# Nanobody substitutions against an MmcQ/YjbR family protein

The target is an MmcQ/YjbR family DNA-binding protein from Alphaproteobacteria.

Target sequence: MTRDEFRTLALSFAGTTQAPHFDRTAFKAKRIFATLAADGRSANLLLTPEEQEFFSAVNPAGFRRLANKWGDQGWTCATLADVDAGLMRDVLAKAWHLASPSKPVRPRRK

Starting nanobody (VHH) sequence: DVQLQESGGGLVQAGGSLRLSCAASGSSSRPSFMGWWRQAPGKEREFVARILSSDSSYLADSVKGRFTISIDSAENTLALQMNRLKPEDTAVYYCFAFRGDTYWGQGTQVTVSS

The two are predicted to dock like this:
């Protein structure tokens, strides 16, 4: 997918805004769940360490762990050209969910 | 909300073939991808193969040229054709599907005797 397709997709999740973050563009719900590289070729995604291991194994061309402390916590680099739009939507939804506040599930009164 | 049921495991002689199937139910939309992992006794789990909704496949180096992965999208049925089986292919094979979350089957035993 292209840079513009990724930006549009990331912003489609409820409550998401974008802002500069060092040399990247950050996408934030309650906290940052994705960052887009300045060259538009890759994005870093907030995943669990288990999800990182899984996606890196099943699509090593598309996903790799960051070689830093953030990667040890599950942050994962996606190469935009090597991840199709349907898969990216699902992975971004997981990242957005991790960065979103839990909502009450208990109804109060009608 | 996706249930997966593997079938087709069993005992086979080295050099033989087996075909595993994985039926998906409880979903009206196609997963982003489906595939197989395996775990031999006393070993870490190992990726085997996956297929994307675009039918693009990827197989681990240890099974390339021997295994083929396919999906029948009309019936949401994943298949793994395993040819030229070796004793080191002995494992429990787990089907998985990814759609928002990862869903796993219960596993099917494959045993390759020499």
């Amino acid at each position: 997918m292209t840079r513009d397709e990724f930006r549009t997709l990331a912003l489609s999740f409820a409550g998401t805004t974008q802002a500069p973050h060092f040399d990247r563009t950050a996408f934030k719900a309650k906290r940052i769940f994705a960052t887009l590289a300045a060259d538009g070729r890759s994005a870093n995604l907030l995943l669990t360490p288990e999800e990182q291991e899984f996606f890196s194994a099943v699509n090593p061309a598309g996903f790799r762990r960051l070689a830093n402390k953030w990667g040890d916590q599950g942050w994962t680099c996606a190469t935009l050209a090597d991840v199709d739009a349907g898969l990216m939507r699902d992975v971004l939804a997981k990242a957005w969910h991790l960065a979103s506040p839990s909502k009450p599930v208990r109804p109060r009164r009608k | 909300d996706v249930q997966l049921q593997e079938s087709g495991g069993g005992l086979v002689q080295a050099g033989g073939s087996l075909r595993l199937s994985c039926a998906a139910s409880g979903s009206s939309s196609r997963p982003s991808f489906m595939g197989w992992w395996r775990q031999a006794p006393g070993k870490e789990r190992e990726f085997v193969a996956r297929i994307l909704s675009s039918d693009s496949s990827y197989l681990a180096d240890s099974v390339k040229g021997r295994f083929t992965i396919s999906i029948d999208s009309a019936e949401n049925t994943l298949a793994l054709q395993m040819n030229r089986l070796k004793p080191e292919d002995t494992a429990v094979y787990y089907c998985f599907a990814f759609r928002g979350d990862t869903y796993w089957g219960q596993g099917t035993q494959v045993t390759v005797s020499s």

All structures and binding outcomes here are predictions, with no experimental measurements behind them.

## The CDR loops and the target's helical face

The first mutant is Y58W, at a CDR2 tyrosine that rests against target Pro60. As far as predicted binding goes, it is detrimental, and the starting design remains the baseline. The mutant cannot be placed reliably on the target, so poor fit of the larger ring is only a possibility.

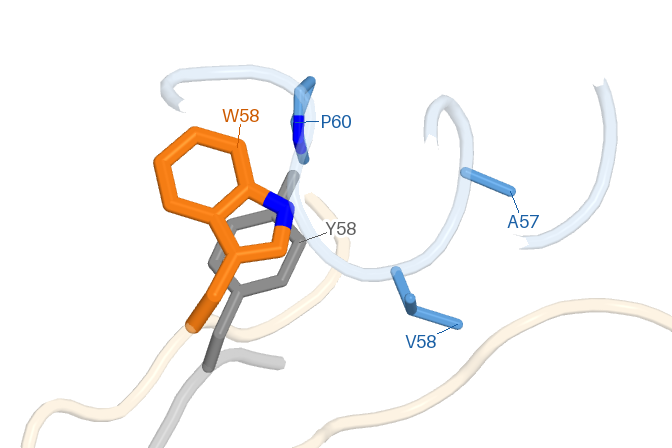
Y58W beside target Ala57, Val58 and Pro60, with the old side chain gray, the new one orange and the target blue. Dashes in these pictures mark polar contacts in a single prediction; a bond that most other predictions lack is treated as absent in the text.

R50I+Y58R+F98L alters CDR2 and CDR3. Binder Arg50 lies against target Val58 and hydrogen-bonds to its backbone, binder Tyr58 meets target Pro60, and binder Phe98 sits among target Phe55, Leu87, Asp90 and Lys94. Our model suggests that the combination severely hinders recognition of the target. No dependable complex emerges, and the loss cannot be assigned to any one substitution.

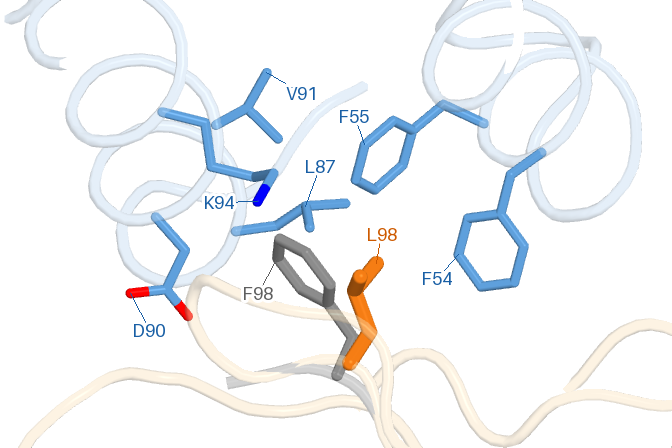
F98L, overlaid on the baseline's pose, among target Phe54, Phe55, Leu87, Asp90, Val91 and Lys94.

S32G removes a CDR1 side chain that hydrogen-bonds to target Asp90. The expectation is that it leaves binding about unchanged, and it is not kept. Glycine makes no lasting contact, which suggests that this baseline can spare the bond.

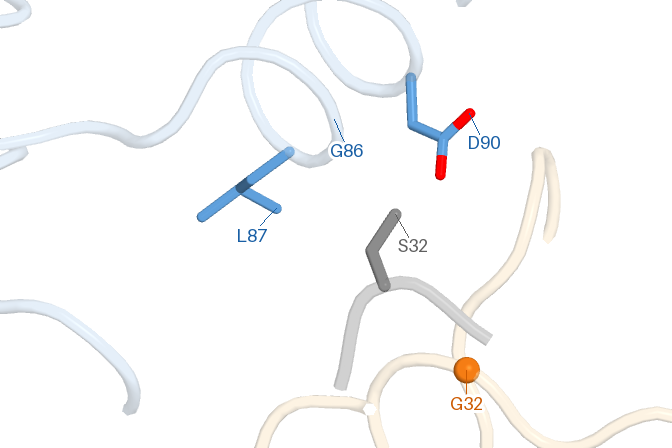
S32G near target Gly86, Leu87 and Asp90.

Y58F+F96R+R99Y changes the binder's Tyr58, on target Pro60, and two CDR3 residues: Phe96, against target Phe54 and Val58, and Arg99, which grazes target Asp90. Placed in the baseline, the set shifts predicted binding very unfavorably. The binding arrangement becomes uncertain. Putting a charge against nonpolar side chains could be costly, but F96R is not tested alone.

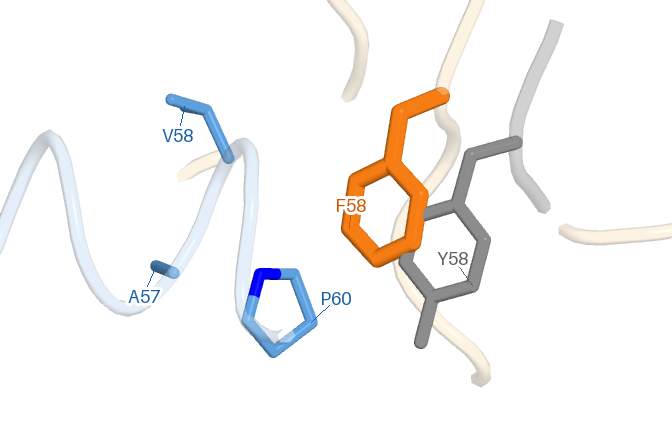
Y58F beside target Ala57, Val58 and Pro60.

T102L replaces a CDR3 threonine that leans on target Phe54. Evaluated for its computed effect on binding, it is roughly neutral, and threonine stays. Leucine touches the same ring, while binder Asp101 ends up near the like-charged target Glu51. Extra nonpolar bulk alone seems insufficient in this setting.

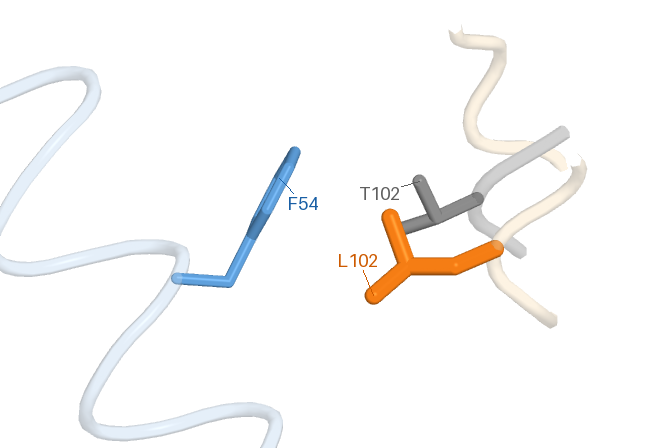
T102L next to target Phe54.

F33I+D55G+D101N spans all three binder loops. Phe33 in CDR1 contacts target Phe54, Phe55, Val58 and Leu87, Asp55 in CDR2 has no consistent partner, and Asp101 in CDR3 forms a salt bridge with target Lys94. For predicted binding, the combination is beneficial, and it becomes the baseline.

Binder Ile33 touches only target Leu87, binder Gly55 stays out of contact, and binder Asn101 hydrogen-bonds to target Lys94. A smaller residue may ease crowding, or shedding negative charge may suit a site bordered by acidic residues. The individual contributions are unresolved.

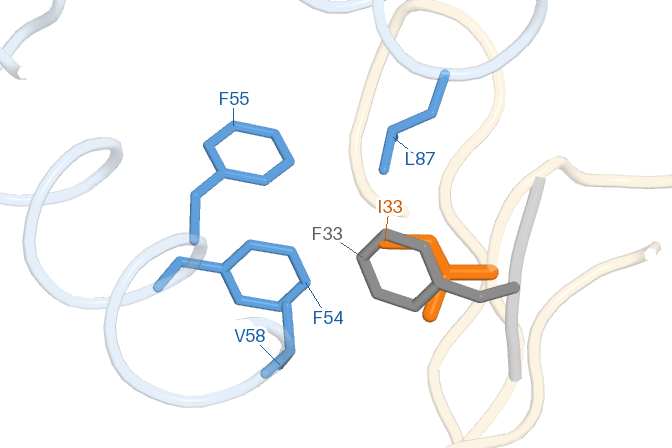
F33I among target Phe54, Phe55, Val58 and Leu87.

## Around target Phe54 and Asp90

F96I replaces a CDR3 ring that lies against target Phe54. Our model suggests that it hinders recognition. Isoleucine still reaches that residue, but binder Trp104 loses touch with it, and binder Phe98 trades target Lys94 for target Phe54. The ring at position 96 probably helps organize this aromatic cluster.

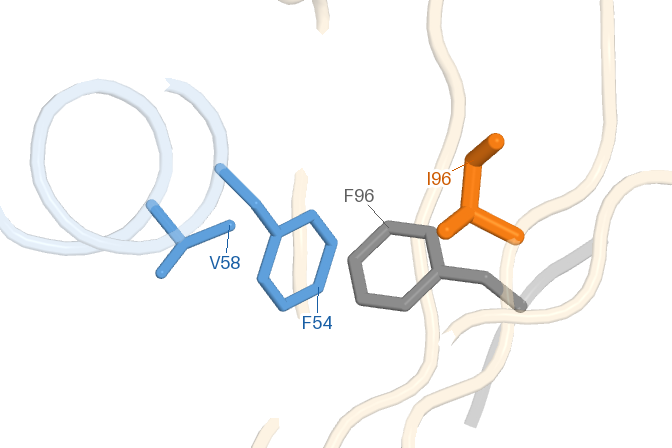
F96I beside target Phe54 and Val58.

S32A removes the hydroxyl from the CDR1 serine, which now touches target Leu87 as well as bonding to target Asp90. Binding is expected to stay about the same, and serine is retained. Alanine only brushes target Asp90, while binder Phe98 gains target Phe54 and binder Trp37 loses target Val58. As with glycine, the hydrogen bond appears dispensable in this background.

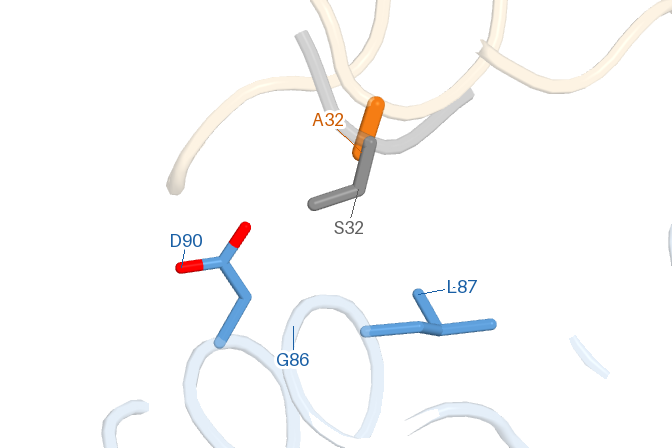
S32A near target Gly86, Leu87 and Asp90.

T102I returns to the binder threonine on target Phe54. In the baseline, it shifts modelled binding favorably and is carried forward. Isoleucine contacts target Glu51 and Phe54, binder Arg45 forms a salt bridge with target Glu53, and binder Phe98 reaches target Phe54. Meanwhile, binder Phe98, Gly100 and Asn101 all release target Lys94.

Isoleucine adds nonpolar surface while keeping threonine's branch next to the backbone. That may explain its advantage over leucine, although leucine's result comes from an earlier baseline.

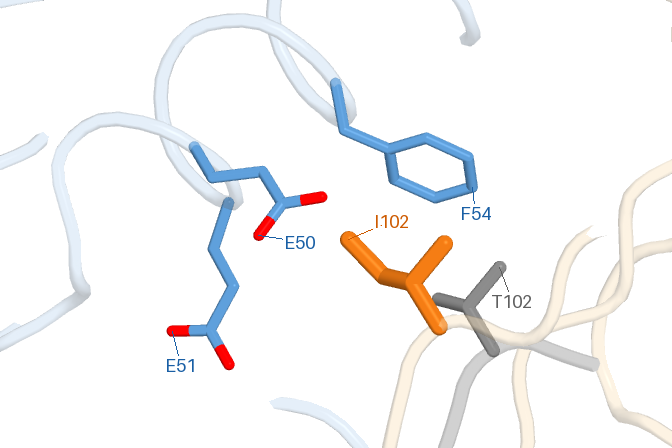
T102I beside target Glu50, Glu51 and Phe54.

S32E+F96I+I102K replaces the binder's serine at target Leu87 and Asp90, its phenylalanine at target Phe54 and Val58, and its isoleucine at target Glu51 and Phe54. The computed call on binding is strongly unfavorable.

Binder Glu32 contacts target Gly86 and bonds to the backbone of target Leu87, but sits near the negative target Asp84 and Asp90. Binder Ile96 keeps only target Phe54, and binder Lys102 pairs with target Glu50. Charge repulsion and poorer packing may both contribute.

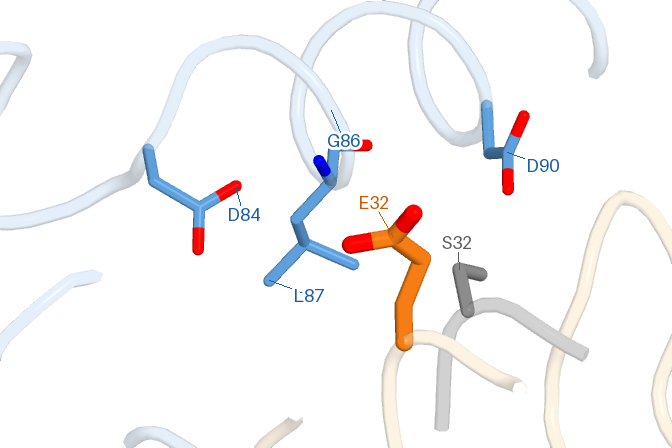
S32E among target Asp84, Gly86, Leu87 and Asp90.

I102K alone puts a charge in place of the isoleucine touching target Glu51 and Phe54. As far as predicted binding goes, it is highly detrimental. Lysine retains target Phe54 and forms a salt bridge with target Glu50, and hydrogen bonds to target Lys94 return. However, binder Arg45, Tyr58 and Phe98 lose target Glu53, Val58 and Val91, respectively. The new polar contacts apparently cannot replace a compact nonpolar fit, and this substitution could account for much of the preceding mutant's loss.

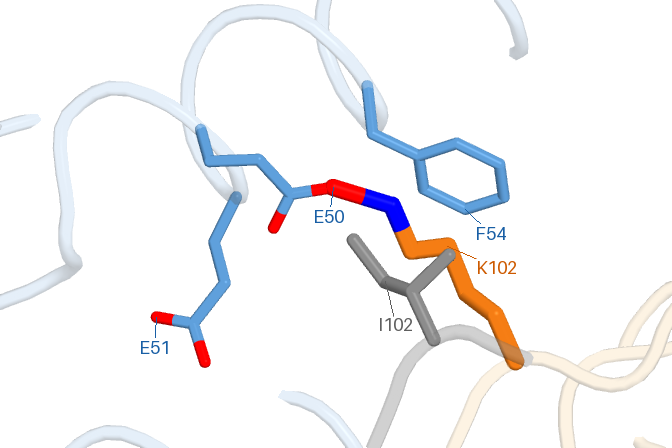
I102K beside target Glu50, Glu51 and Phe54.

S32A comes up again, now alongside binder Ile102, with the serine still touching target Leu87 and bonding to target Asp90. Our model suggests that here it hinders recognition. Alanine keeps the leucine contact but cannot make the hydrogen bond. That bond may matter more now that the baseline has let go of target Lys94, so a neutral result need not transfer between backgrounds.

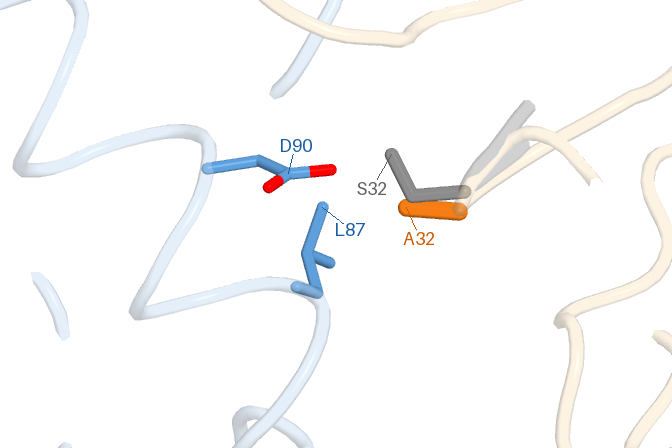
S32A next to target Leu87 and Asp90.

## Target Val58 and the Gly86–Asp90 stretch

R50I replaces the CDR2 arginine that lies along target Val58 and hydrogen-bonds to its backbone. The prediction is that it greatly weakens binding. Isoleucine still touches the valine, but its side chain cannot donate a hydrogen bond. Binder Tyr58, Phe98 and Ile102 also lose target Val58, Val91 and Glu51, respectively, suggesting that arginine helps seat the wider interface.

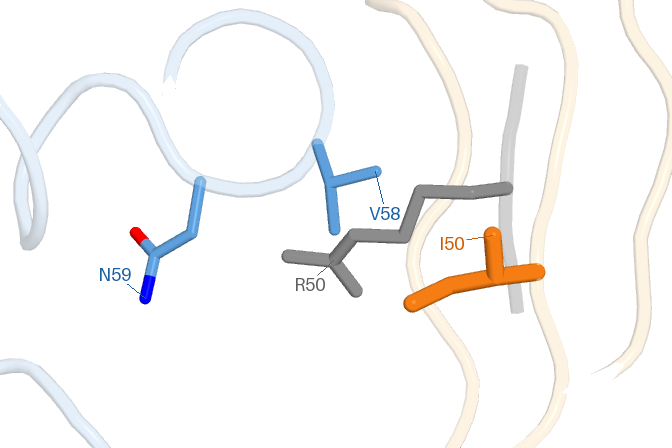
R50I beside target Val58 and Asn59.

S32H puts an imidazole ring where the binder's serine meets target Leu87 and Asp90. Added to the baseline, it shifts predicted binding favorably and is kept. Histidine rests against target Gly86, Leu87 and Asp90, hydrogen-bonding to both the glycine's backbone and the aspartate. Binder Phe98 and Asn101 regain target Lys94, though binder Tyr58 loses target Val58 and binder Ile102 loses target Glu51. The ring likely helps by covering the helix surface left open by glycine while supplying polar partners.

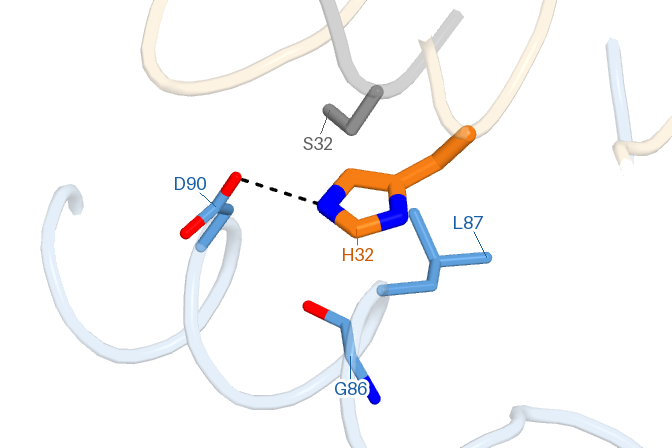
S32H near target Gly86, Leu87 and Asp90.

R99N changes the CDR3 arginine that only skims target Asp90. Evaluated for modelled binding, it is unfavorable. Asparagine is just as marginal at the interface, so the contacts do not explain the result. Longer-range attraction to the acidic surface may be lost.

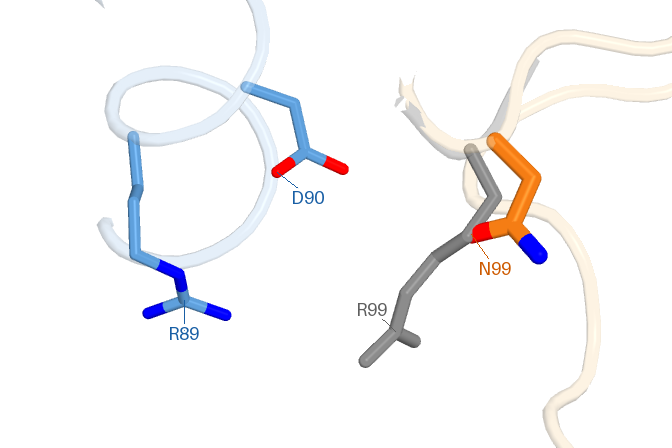
R99N near target Arg89 and Asp90.

R50K keeps the positive charge at the binder position that contacts target Val58 and bonds to its backbone. In terms of predicted binding, it is very detrimental. Lysine preserves those interactions, but binder Tyr58 comes away from target Pro60. Arginine's reach and flat guanidinium group may provide a geometry that charge alone cannot.

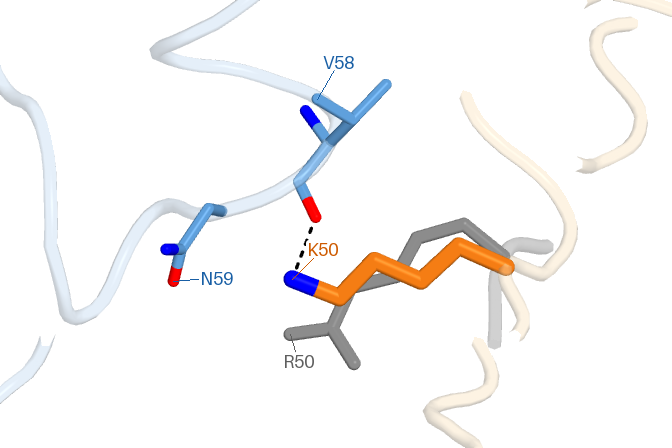
R50K beside target Val58 and Asn59.

R50N swaps the same arginine on target Val58 for a short, neutral amide. Our model suggests that it sharply hinders recognition. Asparagine retains the contact and the backbone bond. Binder Ile33 gains target Val58 as binder Trp37 loses it, and binder Tyr58 bonds to target Asn59. These changes do not readily explain so large a loss, but together with isoleucine and lysine they point to a need for arginine itself.

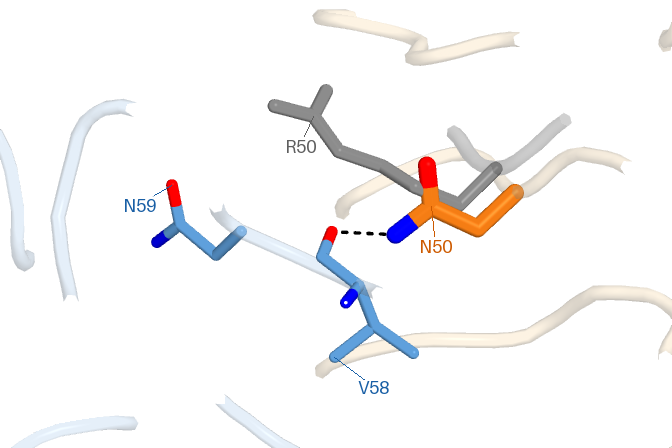
R50N beside target Val58 and Asn59.

R50K+F96Q+R99L changes the binder's arginine on target Val58, its ring against target Phe54 and Val58, and its arginine at the fringe of target Asp90. The set is expected to weaken binding greatly. There is no trustworthy placement to interpret. R50K is damaging alone, and the other substitutions may add to the cost by removing an aromatic ring and a positive charge.

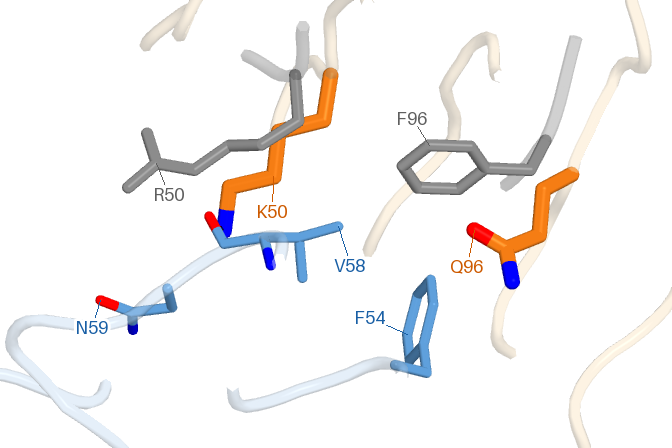
R50K+F96Q with target Phe54, Val58 and Asn59.

H32N puts a smaller polar group in place of the binder histidine, which covers target Gly86, Leu87 and Asp90 and bonds to the glycine and aspartate. Placed in the baseline, it shifts computed binding very unfavorably. Asparagine hardly reaches those residues, although binder Ile102 recovers target Glu51. Hydrogen-bonding groups seem useful here only when size and shape bring them to their partners.

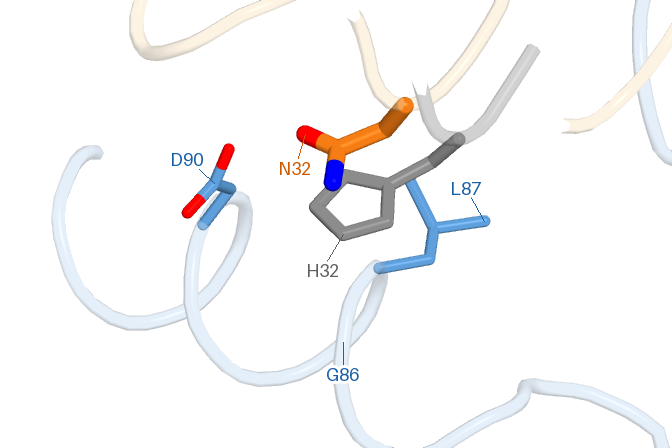
H32N near target Gly86, Leu87 and Asp90.

## The whole interface

The best design overall carries S32H+F33I+D55G+D101N+T102I. It is predicted to bind far better than the starting nanobody, and its interface is modelled with confidence.

Final sequence: DVQLQESGGGLVQAGGSLRLSCAASGSSSRPHIMGWWRQAPGKEREFVARILSSGSSYLADSVKGRFTISIDSAENTLALQMNRLKPEDTAVYYCFAFRGNIYWGQGTQVTVSS

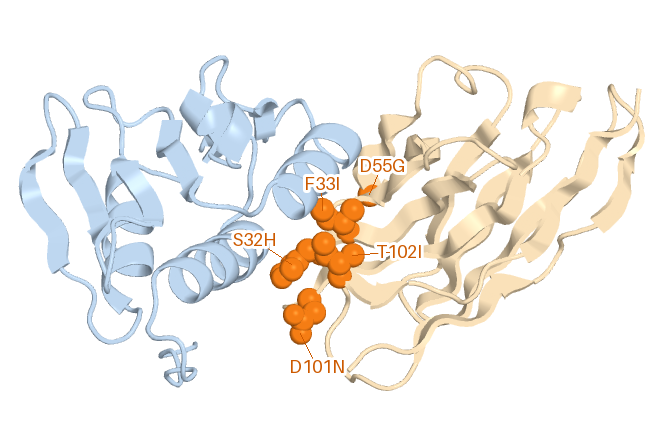
The final complex, with the target pale blue, the binder pale orange and the side chains that differ from the start as orange spheres.

The predictions favor a nonpolar center over target Phe54 and Val58. Binder Phe96 touches both and fares better than isoleucine. Binder Phe98 spans target Phe54, Phe55, Leu87, Asp90, Val91 and Lys94, though its importance is never tested alone. Binder position 102 favors nonpolar, beta-branched isoleucine against target Phe54. The binder's framework aromatics Trp37, Phe47 and Trp104, never varied, complete this surface.

Around that center, the predictions favor particular polar side chains on the binder: arginine at 50 for the backbone of target Val58, histidine at 32 for target Gly86 and Asp90, and arginine over asparagine at 99 despite little direct contact. Binder Ile33, Gly55 and Asn101 are supported only as a group.

The modelled results argue against replacing binder Arg50, even with lysine, shrinking binder His32 to asparagine, enlarging binder Tyr58 to tryptophan, or putting lysine at binder position 102. Charged residues at binder positions 32 and 96 are also suspect, though they appear only in combined mutants. On this target, a new salt bridge or a preserved hydrogen bond does not by itself secure predicted binding, and the side chain's shape appears to matter as well.